# Mutating a nanobody against a bacterial signalling protein

The target is the hybrid signal transduction histidine kinase and diguanylate cyclase/phosphodiesterase from Alcanivoracaceae.

Target sequence, possibly a single domain: MSRQEAVDLAVIQELKEVMGADFPRLVVSFVKDGEQRLRAIQGGLVAADVEVVRQQAHSFKGSSGNLGAVRVSALCLEMESAARDGDLAVAASLFDPLREAFESARMRLESL

Starting nanobody, numbered sequentially along the chain: QVQLVESGGGLVQPGGRLRLSCAASGFTSPIAIMQWYRQSPGTERELVAAIFSINGLTDYGDSVKGRFTISRDNAKTTVYLEMNSLKPEDTATYYCSAKASRRDYWGRGTQVTVSS

Predicted complex (target, then binder):
Amino acid sequence: MSRQEAVDLAVIQELKEVMGADFPRLVVSFVKDGEQRLRAIQGGLVAADVEVVRQQAHSFKGSSGNLGAVRVSALCLEMESAARDGDLAVAASLFDPLREAFESARMRLESL
Amino acid sequence: QVQLVESGGGLVQPGGRLRLSCAASGFTSPIAIMQWYRQSPGTERELVAAIFSINGLTDYGDSVKGRFTISRDNAKTTVYLEMNSLKPEDTATYYCSAKASRRDYWGRGTQVTVSS
């Protein structure tokens, strides 16, 4: 699958089958968590707090990847790496793409 | 033979705390969700808390938000419910539930009584 896909539909379809009526609850929880993490990442970037950025990106990478939000996960991996290396300029440059990827994943997950 | 065994219930005074445990065994498929539900006589079961195994995210019923915390051990075979600031309204039978292989499994429940 191309990296421009917001979600991996095969992963999501399997999750919907396993979870049934509970899938919307997982989506709500993911959206709420993602919004909190984006705020925390932005705050960490403003404060030049590389550890906050790294920690939040690491966690967001895991939760998004396991849900099939593959573009969010890929951008979180890049941001985690940049923050681990202390490169705030690179980490900051990834924030707008990350926010856009999250919004795309959210819209797709909420429509399923 | 799937089993969900709850423990930790009891009698406690208002404002007190309890910790419930639910040990899961016999599952041959990955557990997707571990949950706590509760039921008082004459009412329907209501969701208390859930933890999603795939990503560790949690969800809570409105009446317990901020007072109760769901968690699981590293082996992901036991789920806990930390209950703080207990109120008489929290008196109920608490049931552990797991969803695996598109099926819901239930424990036998543990009684929590909050009384002066």

All structures and binding outcomes described here come from computation rather than measurement.

## 1. F52→L

The starting nanobody, the first baseline, cannot be placed reliably on the target, so its contacts are unknown. What happens when F52 in its CDR2 loop becomes leucine?

Result: The mutation is expected to hurt and is dropped. Placement remains uncertain, so no contact explains the decline.

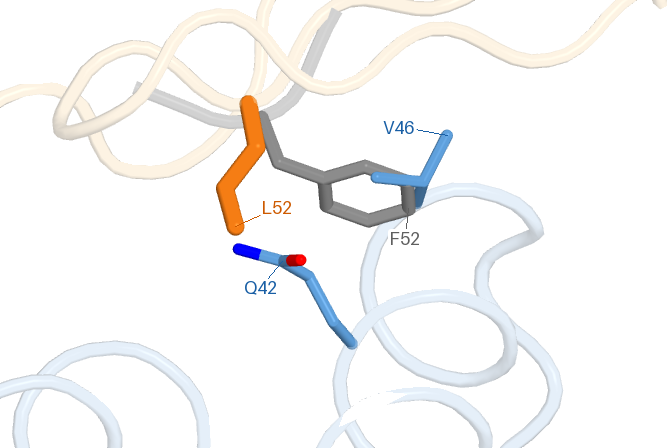
F52→L near target Q42 and V46, with the old binder laid onto the new pose, the old side chain gray, the new one orange and target residues blue. These views use one predicted model apiece and draw its polar contacts as dashes; some don't hold up in repeat predictions, and the text doesn't count them.

## 2. F52→Y/N55→L

Neither of these binder CDR2 residues has a known partner. What comes of adding a hydroxyl to the ring at 52 and making 55 hydrophobic?

Result: The pair is predicted to be harmless but brings no gain, and the baseline stays. There is still no dependable pose to interpret.

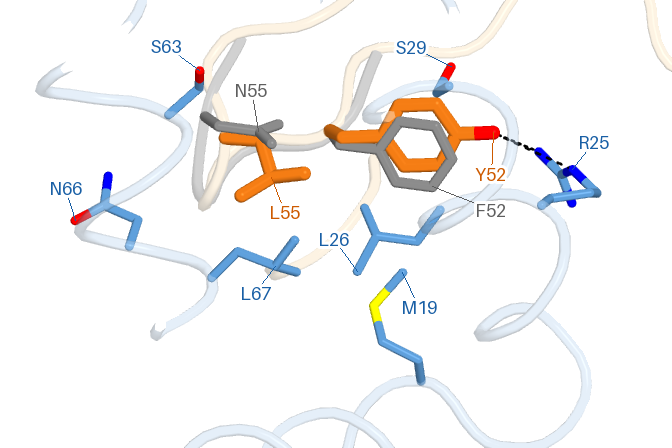
F52→Y/N55→L with target M19, R25, L26, S29, S63, N66 and L67.

## 3. D59→E

Binder D59, also in CDR2, has no established contacts either. Does it matter if its negative charge reaches one methylene farther?

Result: The modelled interface improves greatly, and D59→E enters the baseline. The nanobody now takes a credible position against the target's helices, where E59 forms a salt bridge with target R25. The extra length probably lets the carboxylate meet the arginine.

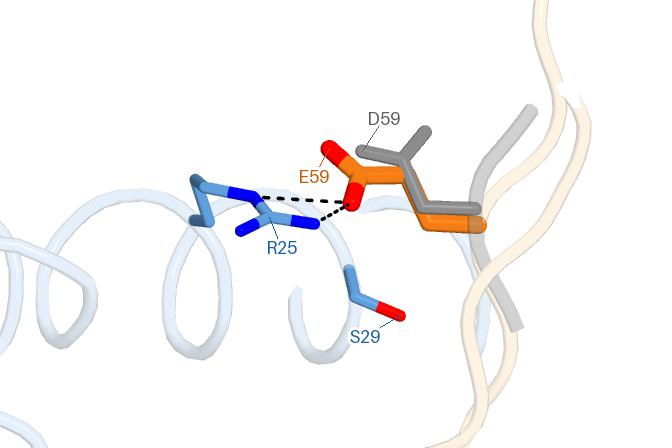
D59→E with target R25 and S29.

## 4. I33→H/L57→Y

Binder I33 in CDR1 rests against target M19 and D22, while L57 in CDR2 lies against target S29, F30, D33 and S63. How do polar rings fare at these positions?

Result: They are predicted to be very harmful and are not kept. The pose becomes unreliable, perhaps because the rings fit poorly where aliphatic side chains sat, though either mutation could be responsible.

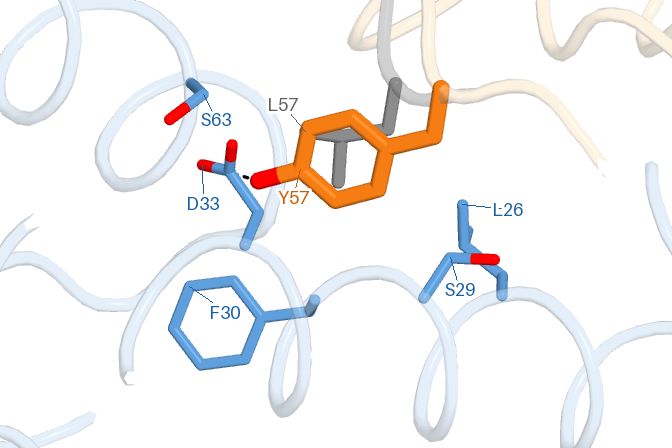
L57→Y with target L26, S29, F30, D33 and S63.

## 5. I33→L/L57→T

In the baseline, I33 still touches target M19 and D22, and L57 touches target S29, F30, D33 and S63. What if they become leucine and threonine?

Result: This pair is expected to help a great deal, and both mutations are carried forward. L33 keeps the same partners, while T57 contacts target S29 and D33 and hydrogen-bonds to S29. A small hydroxyl-bearing side chain plausibly suits these polar neighbours, but the gain cannot be assigned to one mutation.

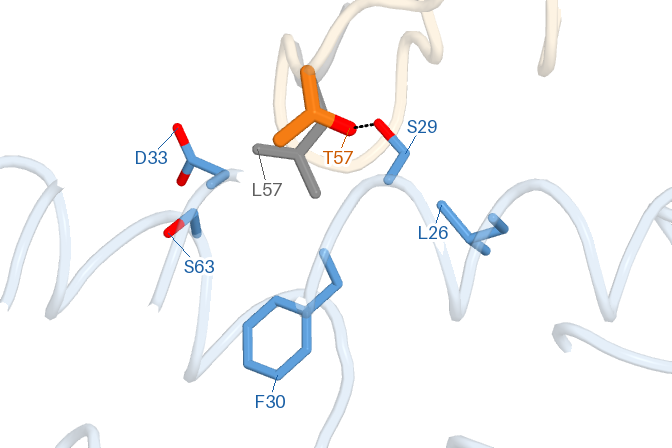
L57→T with target L26, S29, F30, D33 and S63.

## 6. T57→Y

Binder T57 sits against target S29 and D33, hydrogen-bonded to the serine. What is the effect of tyrosine, which carries its hydroxyl on a ring?

Result: The modelled interface deteriorates, so threonine stays. Y57 leans on target S29 and K32 without the hydrogen bond. Binder N55 gains a bond to S29 and binder I54 reaches target L67, but the backbones of binder I54 and T58 lose their bonds to target N66 and S29. The ring seems too long to stand in for threonine.

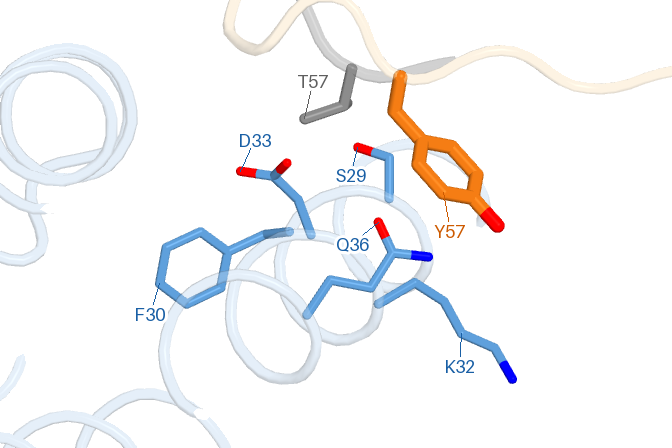
T57→Y with target S29, F30, K32, D33 and Q36.

## 7. L33→F/F52→P

Binder L33 contacts target M19 and D22, and binder F52 nestles among target M19, R25, L26 and S29. What follows from phenylalanine at 33 and proline at 52?

Result: The candidate is expected to hurt badly and is set aside, with no trustworthy pose. Proline probably cannot cover the surface that F52 does, and a ring at 33 may crowd its neighbours, but the effects are not separated.

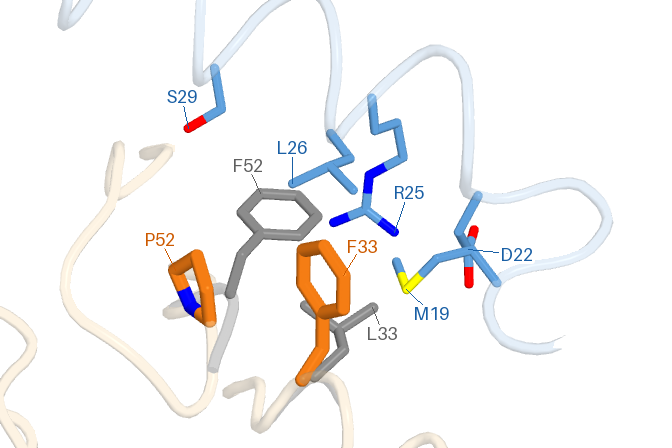
L33→F/F52→P laid onto the baseline pose, with target M19, D22, R25, L26 and S29.

## 8. K99→H/R102→K

In the binder's CDR3, K99 lies against target M19 and D22 and forms a salt bridge with D22. Binder R102 rests on target E17, pairs with its charge and hydrogen-bonds to the backbone at E17 and V18. How do histidine and lysine compare?

Result: Together they are predicted to be harmful, and the baseline stands. H99 bonds to the backbone of target V18, K102 only grazes E17, and binder L33 loses target M19. Both salt bridges disappear, the one to D22 probably because histidine is shorter and mostly uncharged.

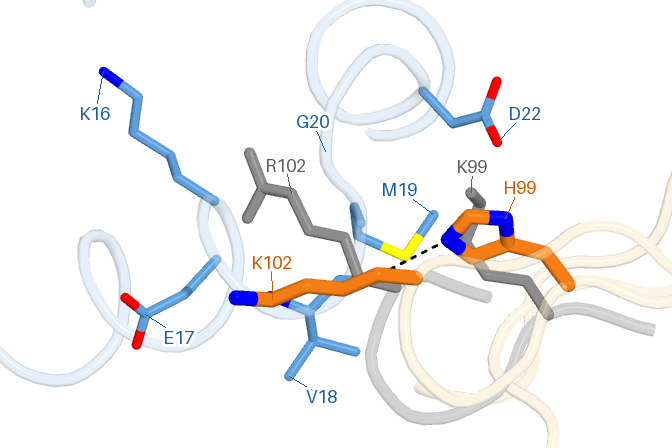
K99→H/R102→K with target E17, V18, M19 and D22.

## 9. L33→R

Binder L33 touches both the hydrophobic M19 and the acidic D22 of the target. What does a positively charged arginine do here?

Result: Arginine is predicted to be highly harmful, so leucine remains. The nanobody no longer has a well-defined placement. Burying a long, charged side chain beside M19 likely costs more than any attraction to D22 returns.

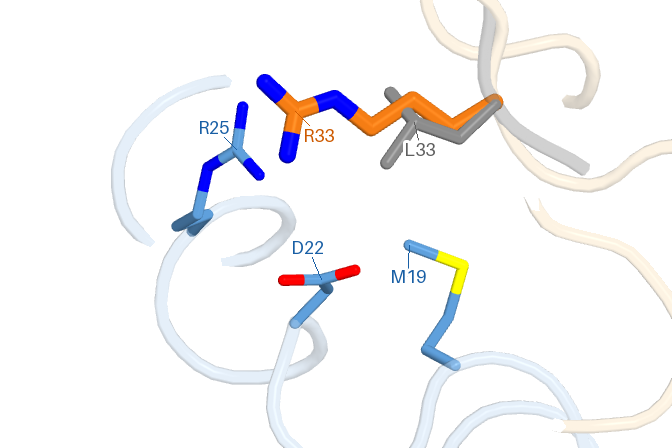
L33→R laid onto the baseline pose, with target M19, D22 and R25.

## 10. R102→S

Binder R102 has packing and a salt bridge with target E17, plus hydrogen bonds to the backbone of E17 and V18. What happens when it shrinks to serine?

Result: The modelled interface is about as good as before, and the baseline keeps arginine. S102 retains only the bond to the E17 backbone, and binder framework K65 comes near the similarly charged target K32. The salt bridge with E17 appears dispensable.

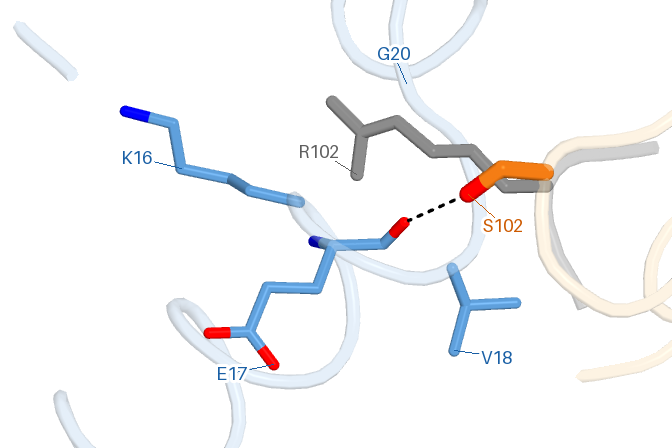
R102→S with target K16, E17, V18 and G20.

## 11. N55→K

Binder N55 rests against target S63. How does a longer, charged lysine fare there?

Result: It is expected to hurt severely and is discarded. No reliable pose remains. One possible reason is that the charge lands near the target's hydrophobic F30 and L67.

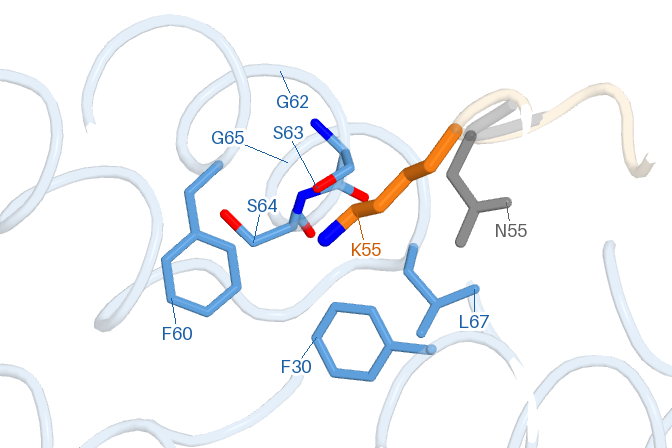
N55→K laid onto the baseline pose, with target residues including F30, S63 and L67.

## 12. K99→I

Binder K99 runs alongside target M19 and pairs with the charge of D22. What if it becomes a purely hydrophobic isoleucine?

Result: The modelled interface deteriorates sharply, and lysine is retained. I99 hardly reaches D22, binder L33 loses target M19, and binder K65 approaches target K32. As with histidine, the salt bridge is gone, which suggests that this position needs lysine's reach and charge.

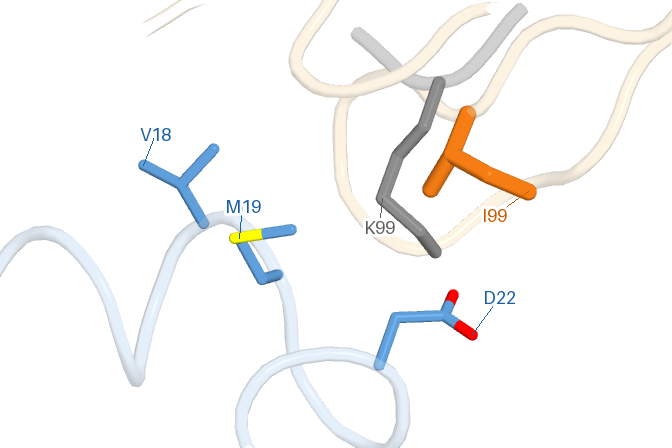
K99→I with target V18, M19 and D22.

## 13. F52→V

The ring of binder F52 meets target M19, R25, L26 and S29. What is the effect of valine, also hydrophobic but smaller?

Result: Valine is predicted to be very harmful and is not adopted. The pose becomes uncertain. Together with the earlier leucine, this suggests that hydrophobicity is not enough and that the ring's broad surface matters.

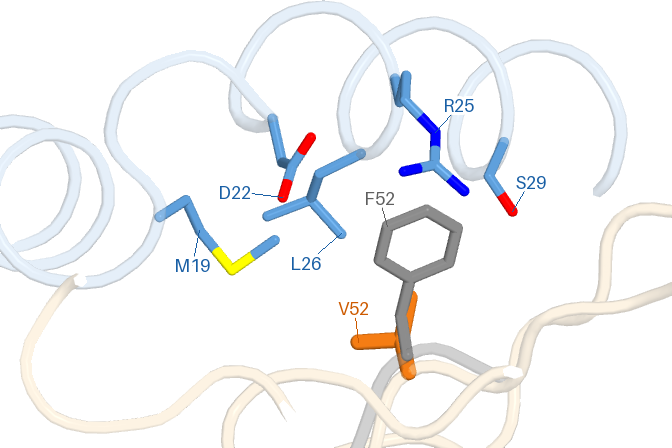
F52→V laid onto the baseline pose, with target M19, D22, R25, L26 and S29.

## 14. T57→I/R102→Q

Binder T57 hydrogen-bonds to target S29 and touches D33, while binder R102 engages target E17 and V18. What comes of removing the hydroxyl at 57 and the charge at 102?

Result: The combination is expected to hurt greatly, leaving the baseline unchanged. I57 contacts target S29, F30, D33 and S63 without a hydrogen bond, and S29 also loses its packing with binder F52 and its bond to the T58 backbone. Q102 keeps the E17 backbone bond, as the harmless serine does, so I57 is the likelier cause, though it is not tested alone.

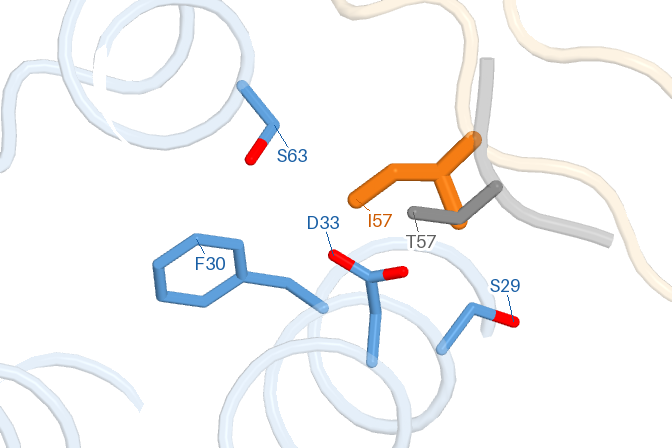
T57→I with target S29, F30, D33 and S63.

## 15. T57→S/E59→D

Binder T57 contacts target S29 and D33, and binder E59 pairs with target R25. Does trimming a carbon from each make a difference?

Result: The modelled interface deteriorates markedly, and neither mutation is kept. S57 still bonds to S29 but loses threonine's packing, and the binder T58 backbone lets go of S29. D59 loses R25 and merely brushes target K32. This fits the earlier benefit of glutamate's length, although serine may share the blame.

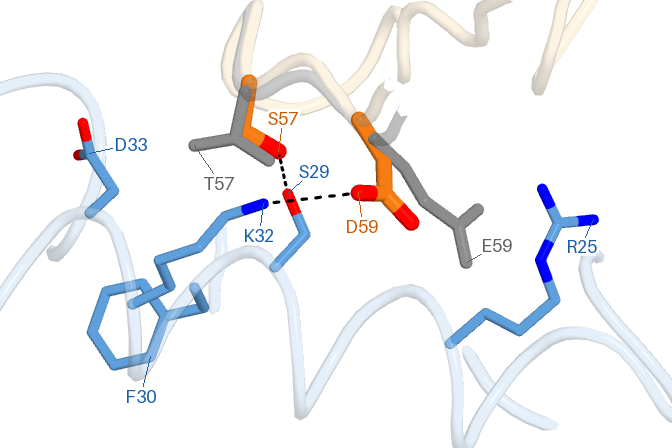
T57→S/E59→D with target R25, S29, F30, K32 and D33.

## 16. N55→P

Binder N55 contacts only target S63. What happens when proline, nonpolar and conformationally restricted, takes its place?

Result: Proline is predicted to be helpful and joins the baseline. P55 fits against target L26, F30, S63 and L67, and binder I54 also reaches L67. This hydrophobic packing apparently outweighs the loss of the backbone bonds from binder I54 and T58 to target N66 and S29, and the approach of binder K65 to target K32.

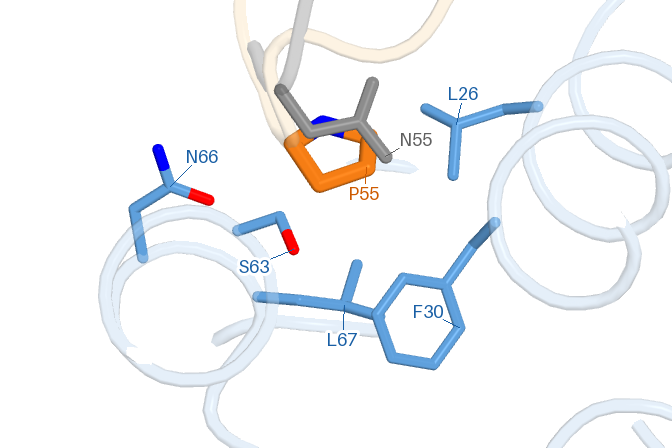
N55→P with target L26, F30, S63, N66 and L67.

## 17. F52→W/T57→I

Binder F52 lies among target M19, R25, L26 and S29, and binder T57 bonds to S29 and touches D33. How does a larger ring fare together with isoleucine?

Result: The pair is expected to hurt substantially and is dropped. W52 loses S29, while I57 touches S29 and F30 with no hydrogen bond. Binder L33 leaves target M19 and D22 as binder A32 meets M19, and binder P55 gains target N66 while ceding L26 to I54. Tryptophan's bulk may shift the loops, but its effect is not isolated.

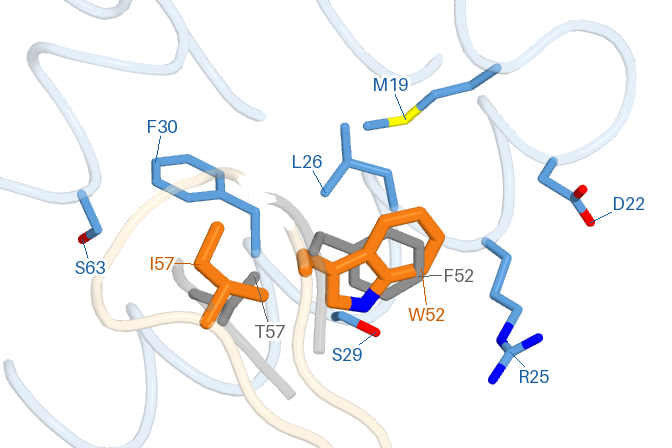
F52→W/T57→I with target M19, R25, L26, S29 and F30.

## 18. P55→F/T57→I

Binder P55 sits against target L26, F30, S63 and L67, with binder T57 on target S29 and D33. What if both become larger hydrophobic residues?

Result: This candidate is predicted to be strongly harmful, so the baseline holds. F55 contacts target L15, L26, N66 and L67, while binder I54 loses its packing on L15, N66 and L67 and regains a backbone bond to N66. Phenylalanine may simply displace its neighbour. I57 touches target S29, F30, D33 and S63 but again lacks the hydrogen bond, so either mutation could contribute.

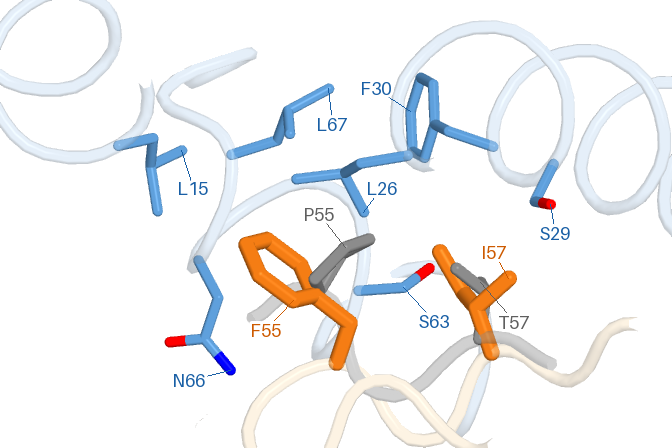
P55→F/T57→I with target L15, L26, S29, F30, S63, N66 and L67.

## 19. A32→P/P55→N

Binder A32 in CDR1 only skims target V18 and M19, whereas binder P55 contacts target L26, F30, S63 and L67. What follows from placing proline at 32 and restoring asparagine at 55?

Result: The modelled interface deteriorates steeply, and both mutations are rejected. P32 settles against V18 and M19, but N55 touches only S63, and binder I54 trades target L67 for a backbone bond to N66. Losing P55 probably explains at least part of the decline, while the effect of P32 alone is unknown.

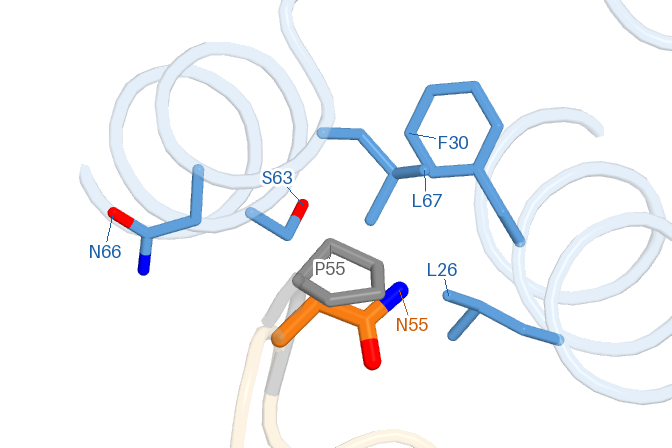
P55→N with target L26, F30, S63, N66 and L67.

## What this target wants from a binder

The best design is candidate 16, carrying I33→L/N55→P/L57→T/D59→E. Its interface is modelled with confidence, and it is predicted to bind far better than the starting nanobody.

Final sequence: QVQLVESGGGLVQPGGRLRLSCAASGFTSPIALMQWYRQSPGTERELVAAIFSIPGTTEYGDSVKGRFTISRDNAKTTVYLEMNSLKPEDTATYYCSAKASRRDYWGRGTQVTVSS

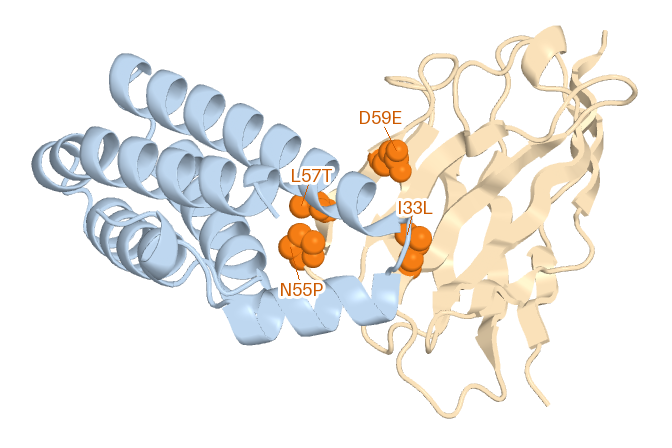
The final complex, with the target pale blue, the binder pale orange and the side chains that differ from the start as orange spheres.

The predictions favor closely fitted nonpolar side chains over the target's M19, L26, F30 and L67. On the binder, that means leucine at 33, phenylalanine at 52 and a compact proline at 55, which leaves room for I54 to reach target L15, N66 and L67.

Around this core, they favor polar partners of suitable length: glutamate at 59 for target R25, which also hydrogen-bonds to binder Q35, lysine at 99 for target D22, and threonine at 57 for target S29 and D33. Binder position 102 appears more forgiving, since serine does about as well as arginine.

The predictions argue against positive charge at binder positions 33 or 55, smaller aliphatic residues at 52, and replacements that break the salt bridges at 59 or 99. They also disfavor tyrosine at 57. Isoleucine at 57, tryptophan at 52 and phenylalanine at 55 look unpromising too, though each appears only alongside another mutation.